# Fitting a helical minibinder to dihydrofolate reductase

This site on bacterial dihydrofolate reductase posed a problem of mixed chemistry. Methionines and aromatic rings offered nonpolar surface, while glycine-rich loops presented backbone groups able to form hydrogen bonds. A binder had to cover the first without depriving the second of partners.

Target sequence: MRTGIRKVVLGLGISLDGYIARPDGAVDFLSMPKKHSGPLGENYSMGPLFATVDEAIMGRKTYEMGLKMGGGSLPRSNMAMYVFSRSQAPGERGGVTFVNGSPKSFVQKLQTRPGKNIWLMGGGELVREFLKEDLLDEFYIGVVPVLIGEGIPLFPSGFPQREFALLENKTYSKGMIALRYQRMRGNGRRKAK

Starting binder, with 63 residues: MTKKELVVADKFMYSQLVELSIYEYDQEHPGQSEEFAKKFERRWERVEKEFDKLYKKAEEAEQ

Backbone model:
Amino acid sequence: MRTGIRKVVLGLGISLDGYIARPDGAVDFLSMPKKHSGPLGENYSMGPLFATVDEAIMGRKTYEMGLKMGGGSLPRSNMAMYVFSRSQAPGERGGVTFVNGSPKSFVQKLQTRPGKNIWLMGGGELVREFLKEDLLDEFYIGVVPVLIGEGIPLFPSGFPQREFALLENKTYSKGMIALRYQRMRGNGRRKAK
Amino acid sequence: MTKKELVVADKFMYSQLVELSIYEYDQEHPGQSEEFAKKFERRWERVEKEFDKLYKKAEEAEQ
Repeated sequence: MRTGIRKVVLGLGISLDGYIARPDGAVDFLSMPKKHSGPLGENYSMGPLFATVDEAIMGRKTYEMGLKMGGGSLPRSNMAMYVFSRSQAPGERGGVTFVNGSPKSFVQKLQTRPGKNIWLMGGGELVREFLKEDLLDEFYIGVVPVLIGEGIPLFPSGFPQREFALLENKTYSKGMIALRYQRMRGNGRRKAK
Repeated sequence: MTKKELVVADKFMYSQLVELSIYEYDQEHPGQSEEFAKKFERRWERVEKEFDKLYKKAEEAEQ
């Protein structure tokens, strides 16, 4: 039965010391050292995240940079893709749907329809907006077993403490660990006293 | 976030789209995603070059 609210999920990889990239932007550490002799078994992938989502949200700048990096197009996908922009007219163009308004209103609109969960891809400005509005329901985090010593943090400072429950931890080859956390919101419904 | 950090975040997001595309292909054609993924090797080289350009431009703008 699909009676629950569709969740907003953020998925990404980080270093053991909490960075998503080196200060110069390199993400080479996410490919994992070939020499690491971690547990045998399944290779890490974002497949478990992809299996739970059927719509994705990204910021306009992220979309435009993706076009530039891909030579004028994004990689082909069957996923419904939404580009959040306050400055562009809403509508379907180039294989994506442009939307405007507040992130909260848009997420609520998506949640009125049946479907799988909603993937927040980023960029950083959009992620911060979702954090500010407390709109992130799940994190799917791949931890690579390296310290890089400095970098761009996954979570910027400047928002109140928020708690998450661990839904799943899974070990993969080469010492990778996937962590799935669910947001524990303040209880609007209390148990009987 | 600085302009350099934004360029980095955008490159990472692009890599997730590539991974999604390969994932979907493997779902439709089990065991054949390795050949499909090879087409992204050349594209990824272009992505790295575009990233270097944008990052350098962002770095110069911050001088």

All structures and outcomes here were computed, and none was confirmed by experiment. Each design in this ranked series was made from the best design so far and compared with it, and only swaps that improved on it were carried forward.

## Design 1: M13F and V18K

Two swaps changed the binder's first helix, where M13 lay against target T62, M121 and G122, and V18 grazed target P75. The M13F/V18K variant was predicted to behave like the best design so far, then the starting binder. Neither new side chain could be placed reliably, and their separate effects remained unknown.

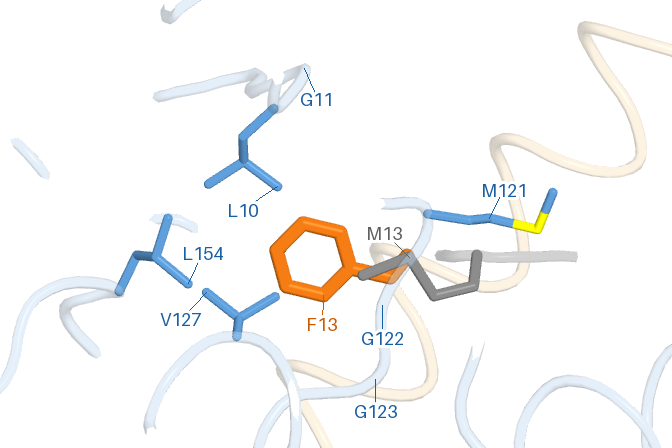
Binder M13F near target M121, G122 and G123, with the old side chain gray, the new one orange and target residues blue. Throughout, dashed lines are the polar contacts of just the one model drawn; the description keeps to bonds found in a majority of the models.

## Design 2: F51Y

F51Y added a hydroxyl to a ring in the binder's second helix that touched target G25 and M69. With this swap, predicted binding stayed about level. The tyrosine met only M69, while binder V8 reached target A26 and binder L54 reached target K68, perhaps offsetting the loss.

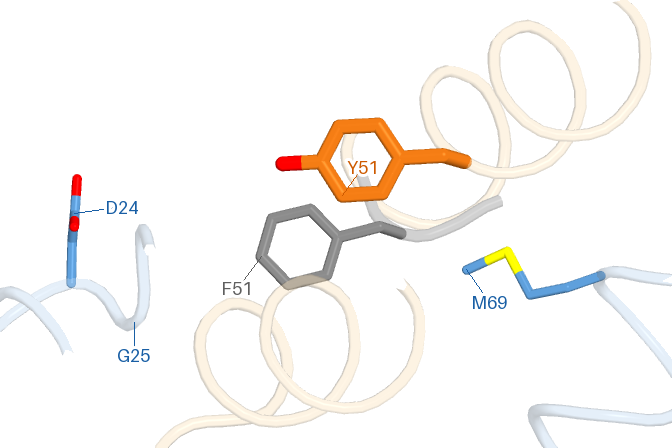
Binder F51Y with target D24, G25 and M69.

## Design 3: V47W

V47W enlarged a second-helix valine that rested on target M69. Against the best design so far, the variant roughly tied on predicted affinity. Tryptophan touched the same methionine, suggesting that its extra bulk found little useful surface.

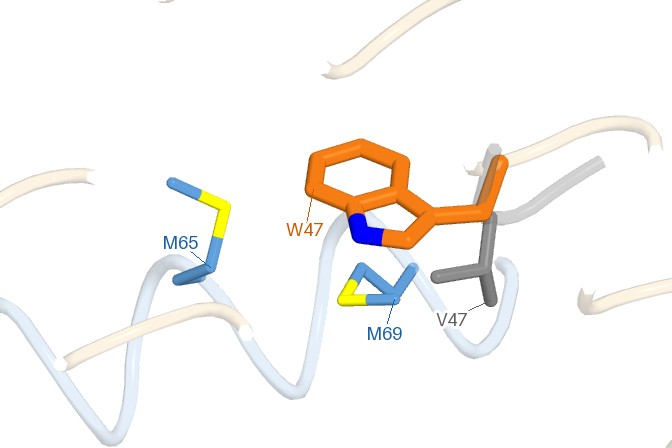
Binder V47W beside target M65 and M69.

## Design 4: M13Y

M13Y put a phenol ring in place of the binder methionine lying against target T62, M121 and G122. In the prediction, this variant performed on par with the best design so far. Its geometry was uncertain, so contacts could not explain the tie.

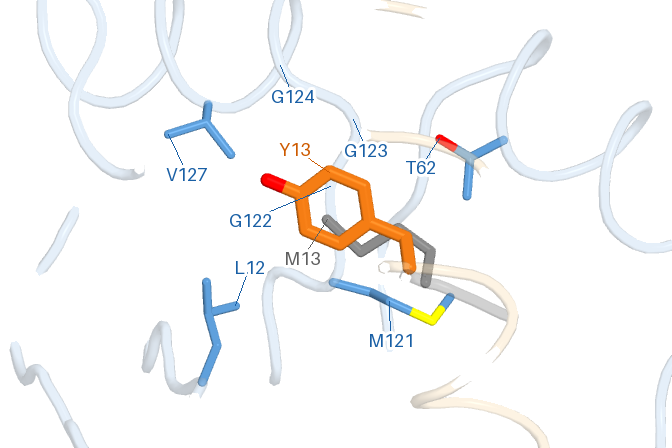
Binder M13Y with target T62, M121 and G122.

## Design 5: E24L

E24L removed a first-helix carboxylate from a residue that hydrogen-bonded to target S77 and the backbone of N78. The variant was predicted to be a weaker binder than the best design so far. No dependable structure emerged, but a leucine side chain cannot form hydrogen bonds, a plausible cost beside this polar loop.

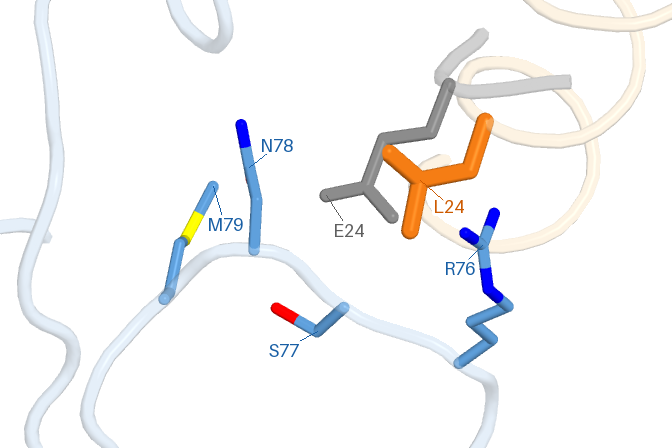
Binder E24L beside target R76, S77, N78 and M79.

## Design 6: V8S

V8S placed a small polar residue in the first helix, where valine touched target G25 and I152. The swap left computed binding essentially unchanged. Serine gave up I152 but hydrogen-bonded to the G25 backbone, apparently an even trade.

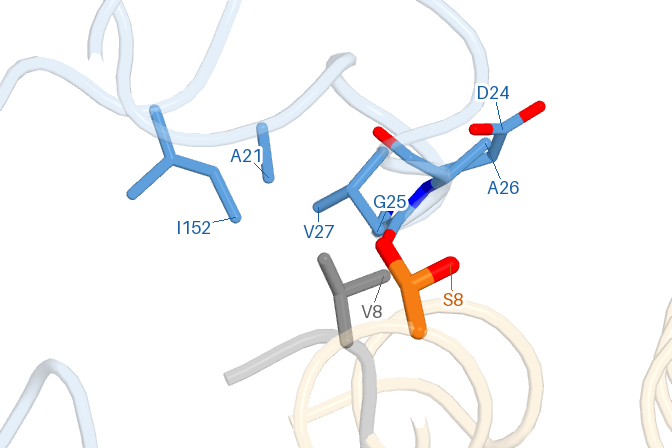
Binder V8S with target G25, A26 and I152.

## Design 7: L20T

L20T shortened a first-helix leucine nestled against target F50 and M79. Against the best design so far, the variant lost on predicted affinity. Threonine's placement was unresolved, though a shorter, more polar side chain would probably cover these hydrophobic partners less well.

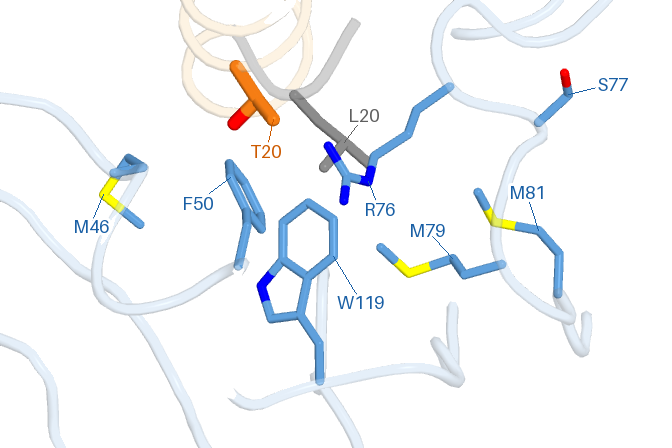
Binder L20T among target F50, M79, M81 and W119.

## Design 8: Y14M

Y14M replaced a first-helix tyrosine that spanned target G66, M69, G70 and P75. The modelled variant performed about as well as the best design so far. Methionine kept G66 and M69 and exchanged the others for target M65, suggesting that a flexible nonpolar chain could stand in for the ring.

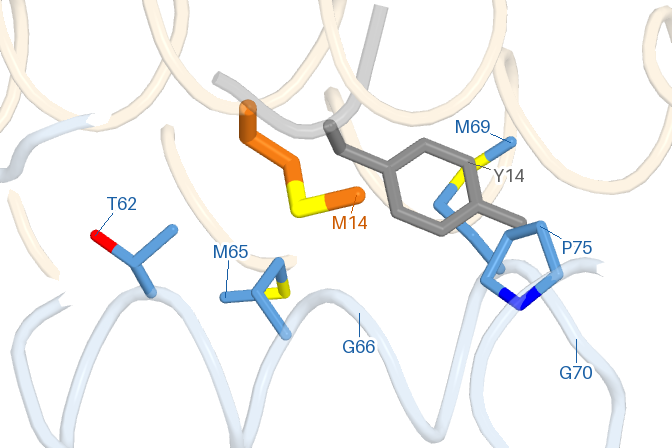
Binder Y14M with target M65, G66, M69, G70 and P75.

## Design 9: L6F

L6F introduced a ring early in the first helix, where leucine only brushed target E125. The variant was predicted to be equivalent to the best design so far. Phenylalanine made fuller contact with E125, but a charged partner probably offered little hydrophobic reward.

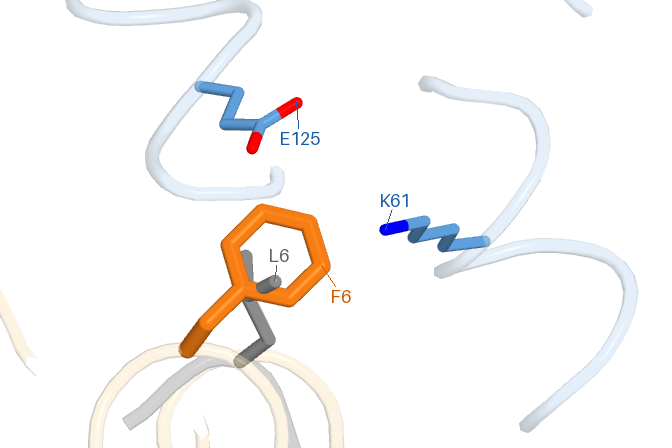
Binder L6F near target K61 and E125.

## Design 10: F12I

F12I substituted a branched aliphatic chain for a first-helix ring that contacted target L12 and L30. With this swap, predicted binding rose sharply, and the variant became the best design so far.

Isoleucine instead met target I20 and V27. Elsewhere, binder L20 reached target W119, and binder R46 hydrogen-bonded to the backbone of target M69. Since both old and new residues were hydrophobic, shape was the likelier cause: the smaller chain may have let the binder settle more comfortably.

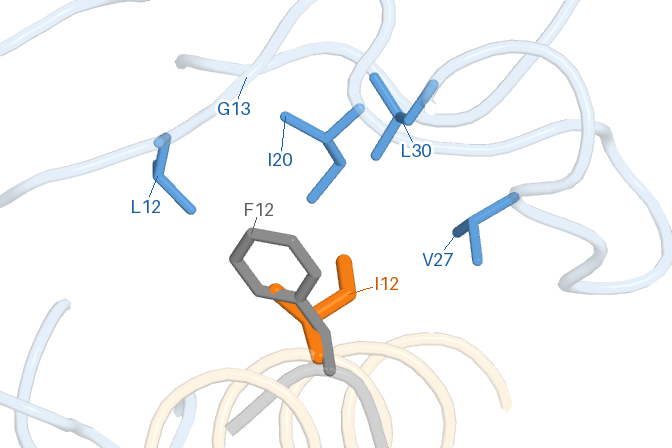
Binder F12I among target L12, I20, V27 and L30.

## Design 11: E24Y

On the F12I background, E24Y replaced the glutamate that hydrogen-bonded to target S77 and N78. The variant lost to the best design so far on computed affinity. Tyrosine lay against target S77, N78 and M79 but made neither bond. Together with E24L, this suggested that nonpolar surface could not substitute for glutamate's polar interactions.

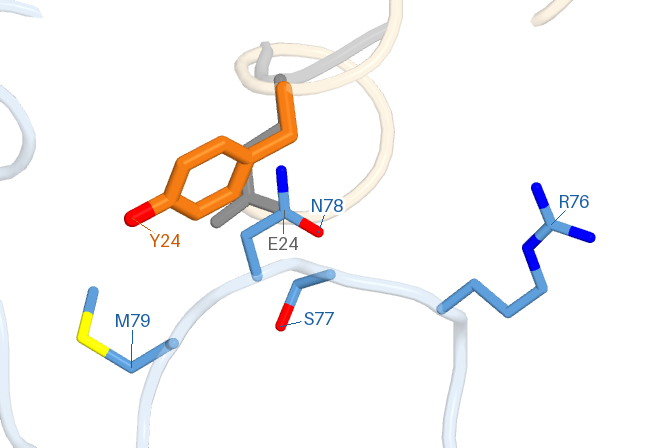
Binder E24Y beside target S77, N78 and M79.

## Design 12: L17V

L17V trimmed one carbon from a first-helix leucine that touched target P75, M81 and M121. In the prediction, the variant performed far worse than the best design so far. Valine no longer reached M81, and binder R46 lost its hydrogen bond to target M69. The shorter chain probably left a gap in a hydrophobic cluster, and valine's lower helix propensity may have added to the cost.

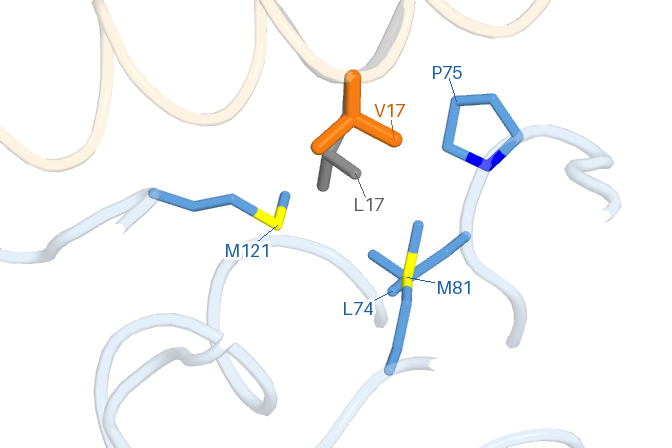
Binder L17V among target L74, P75, M81 and M121.

## Design 13: F40Y

F40Y added a hydroxyl to the second-helix ring resting on target P75. The variant was predicted to bind much like the best design so far. Tyrosine preserved the contact, so either ring apparently suited the proline.

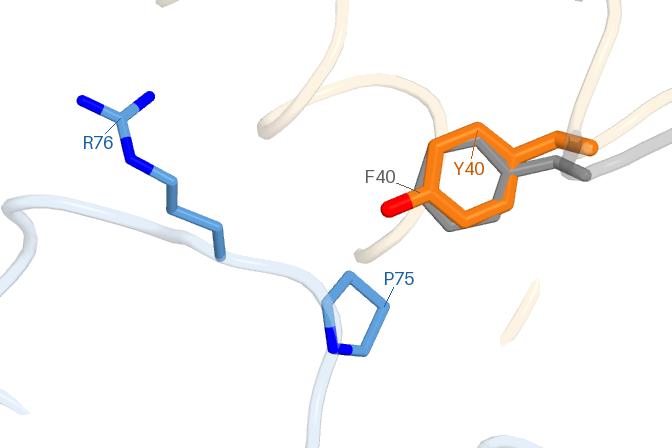
Binder F40Y with target P75 and R76.

## Design 14: L54E

L54E put a negative charge in the second helix, where leucine touched target M65. Predicted binding went up, and the swap was carried forward with F12I.

Glutamate retained the M65 contact and formed a salt bridge with target K68. Elsewhere, binder E28 paired with target R76, although binder K57 came near the like-charged K68 and binder R46 lost its bond to the target backbone. Glutamate probably suited this position because its methylene groups could pack while its tip met an opposite charge.

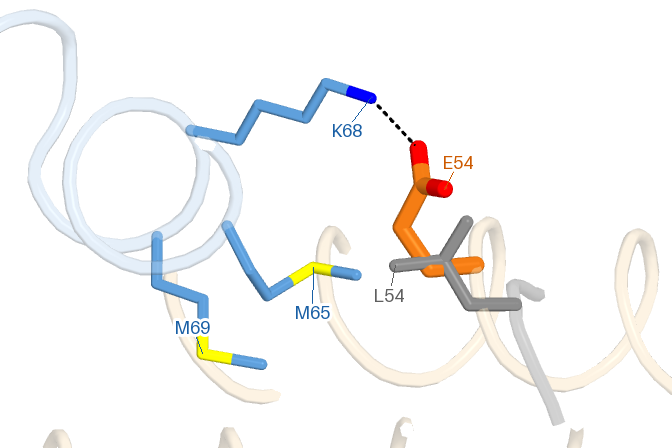
Binder L54E beside target M65, K68 and M69.

## Design 15: V8F

V8F enlarged the binder valine that lay against target G25 and I152. Against the best design so far, the variant lost heavily on predicted affinity. The ring met target G25, A26 and V27 but left I152. Binder I12 also lost target I20, and binder Y55 lost its hydrogen bond to the target P23 backbone. Because serine had been tolerated without I152, crowding was the likelier explanation.

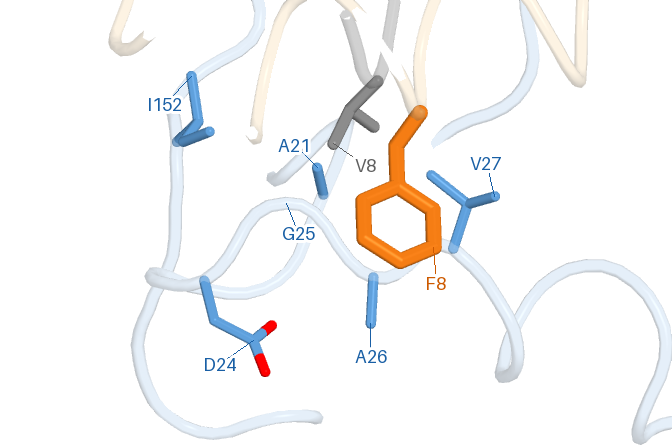
Binder V8F with target G25, A26, V27 and I152.

## Design 16: D10A and E50N

D10A and E50N removed a negative charge from each binder helix. D10 had hydrogen-bonded to target T62 and touched T62 and M65, while E50 had rested against target K68 and M69. The modelled variant performed better than the best design so far, and both swaps were kept.

Alanine retained both packing partners without the bond, and asparagine touched target M69 and hydrogen-bonded to its backbone. The gain may have come from burying less charge, from the new bond or from both, since neither swap was tried alone.

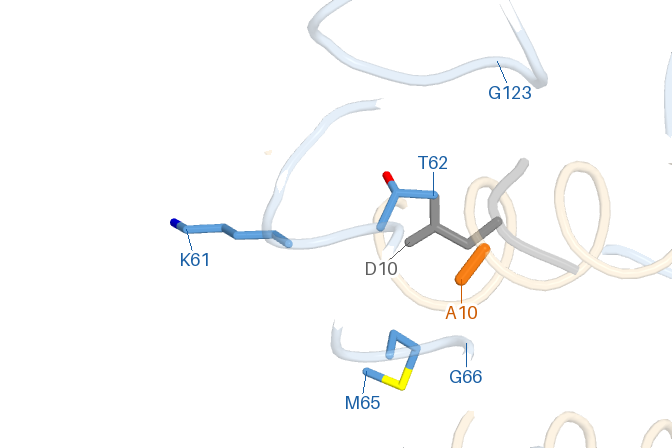
Binder D10A near target K61, T62 and M65.

## Design 17: Y23W and F51W

Y23W and F51W enlarged a ring in each binder helix. Y23 had contacted target G47 and F50, and F51 had contacted target M69. The variant was predicted to be a much weaker binder than the best design so far.

Both tryptophans kept those partners, and W23 added target A51. Contacts shifted elsewhere, with binder V8 losing target D24 and binder A10 losing target T62. The added bulk may have displaced the first helix, but neither swap could be blamed alone.

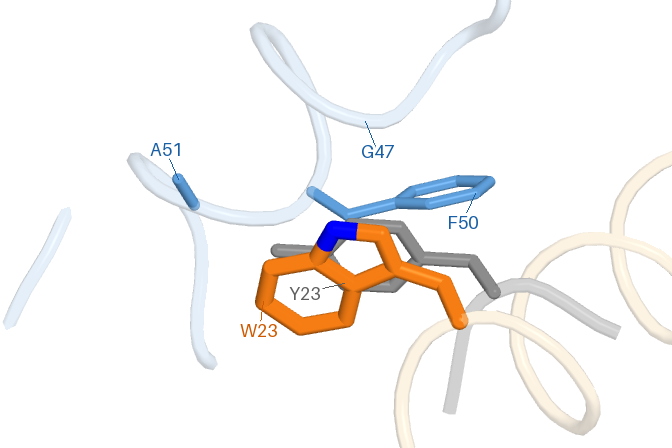
Binder Y23W beside target G47, F50 and A51.

## The design with D10A, F12I, E50N and L54E

The best design overall carried these four swaps. It was predicted to bind far better than the starting binder, and its interface was modelled with confidence.

Final sequence: MTKKELVVAAKIMYSQLVELSIYEYDQEHPGQSEEFAKKFERRWERVEKNFDKEYKKAEEAEQ

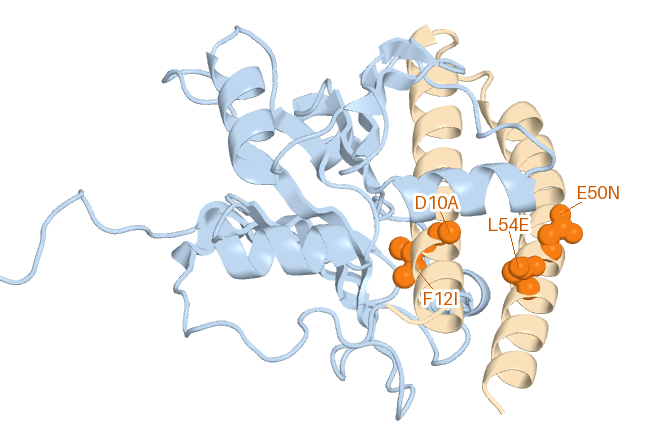
The whole final complex, with the target pale blue, the binder pale orange and side chains that differ from the start as orange spheres.

## What the predictions favored at this site

The predictions favored well-fitted aliphatic residues along the binder's first helix: isoleucine at position 12 near target I20, leucine at 17 reaching target M81, and leucine at 20 against target F50 and M79. Shortening binder L17, or making L20 smaller and polar, was unfavorable.

Polar residues were favored where they had specific partners, with binder E24 bonding to the target S77–N78 loop and binder E54 pairing with target K68. Binder A10 and N50 were favored as a pair over two acids. Binder Q16 and S21 also bonded to the target backbone, but their importance went untested.

Extra bulk brought no predicted benefit. Larger aromatic residues made little difference at binder positions 6, 13, 40 and 47, while phenylalanine at 8 and paired tryptophans at 23 and 51 were strongly disfavored. The predictions thus favored keeping position 8 small, matching hydrophobic side chains to the available space, and preserving the polar contacts at position 24.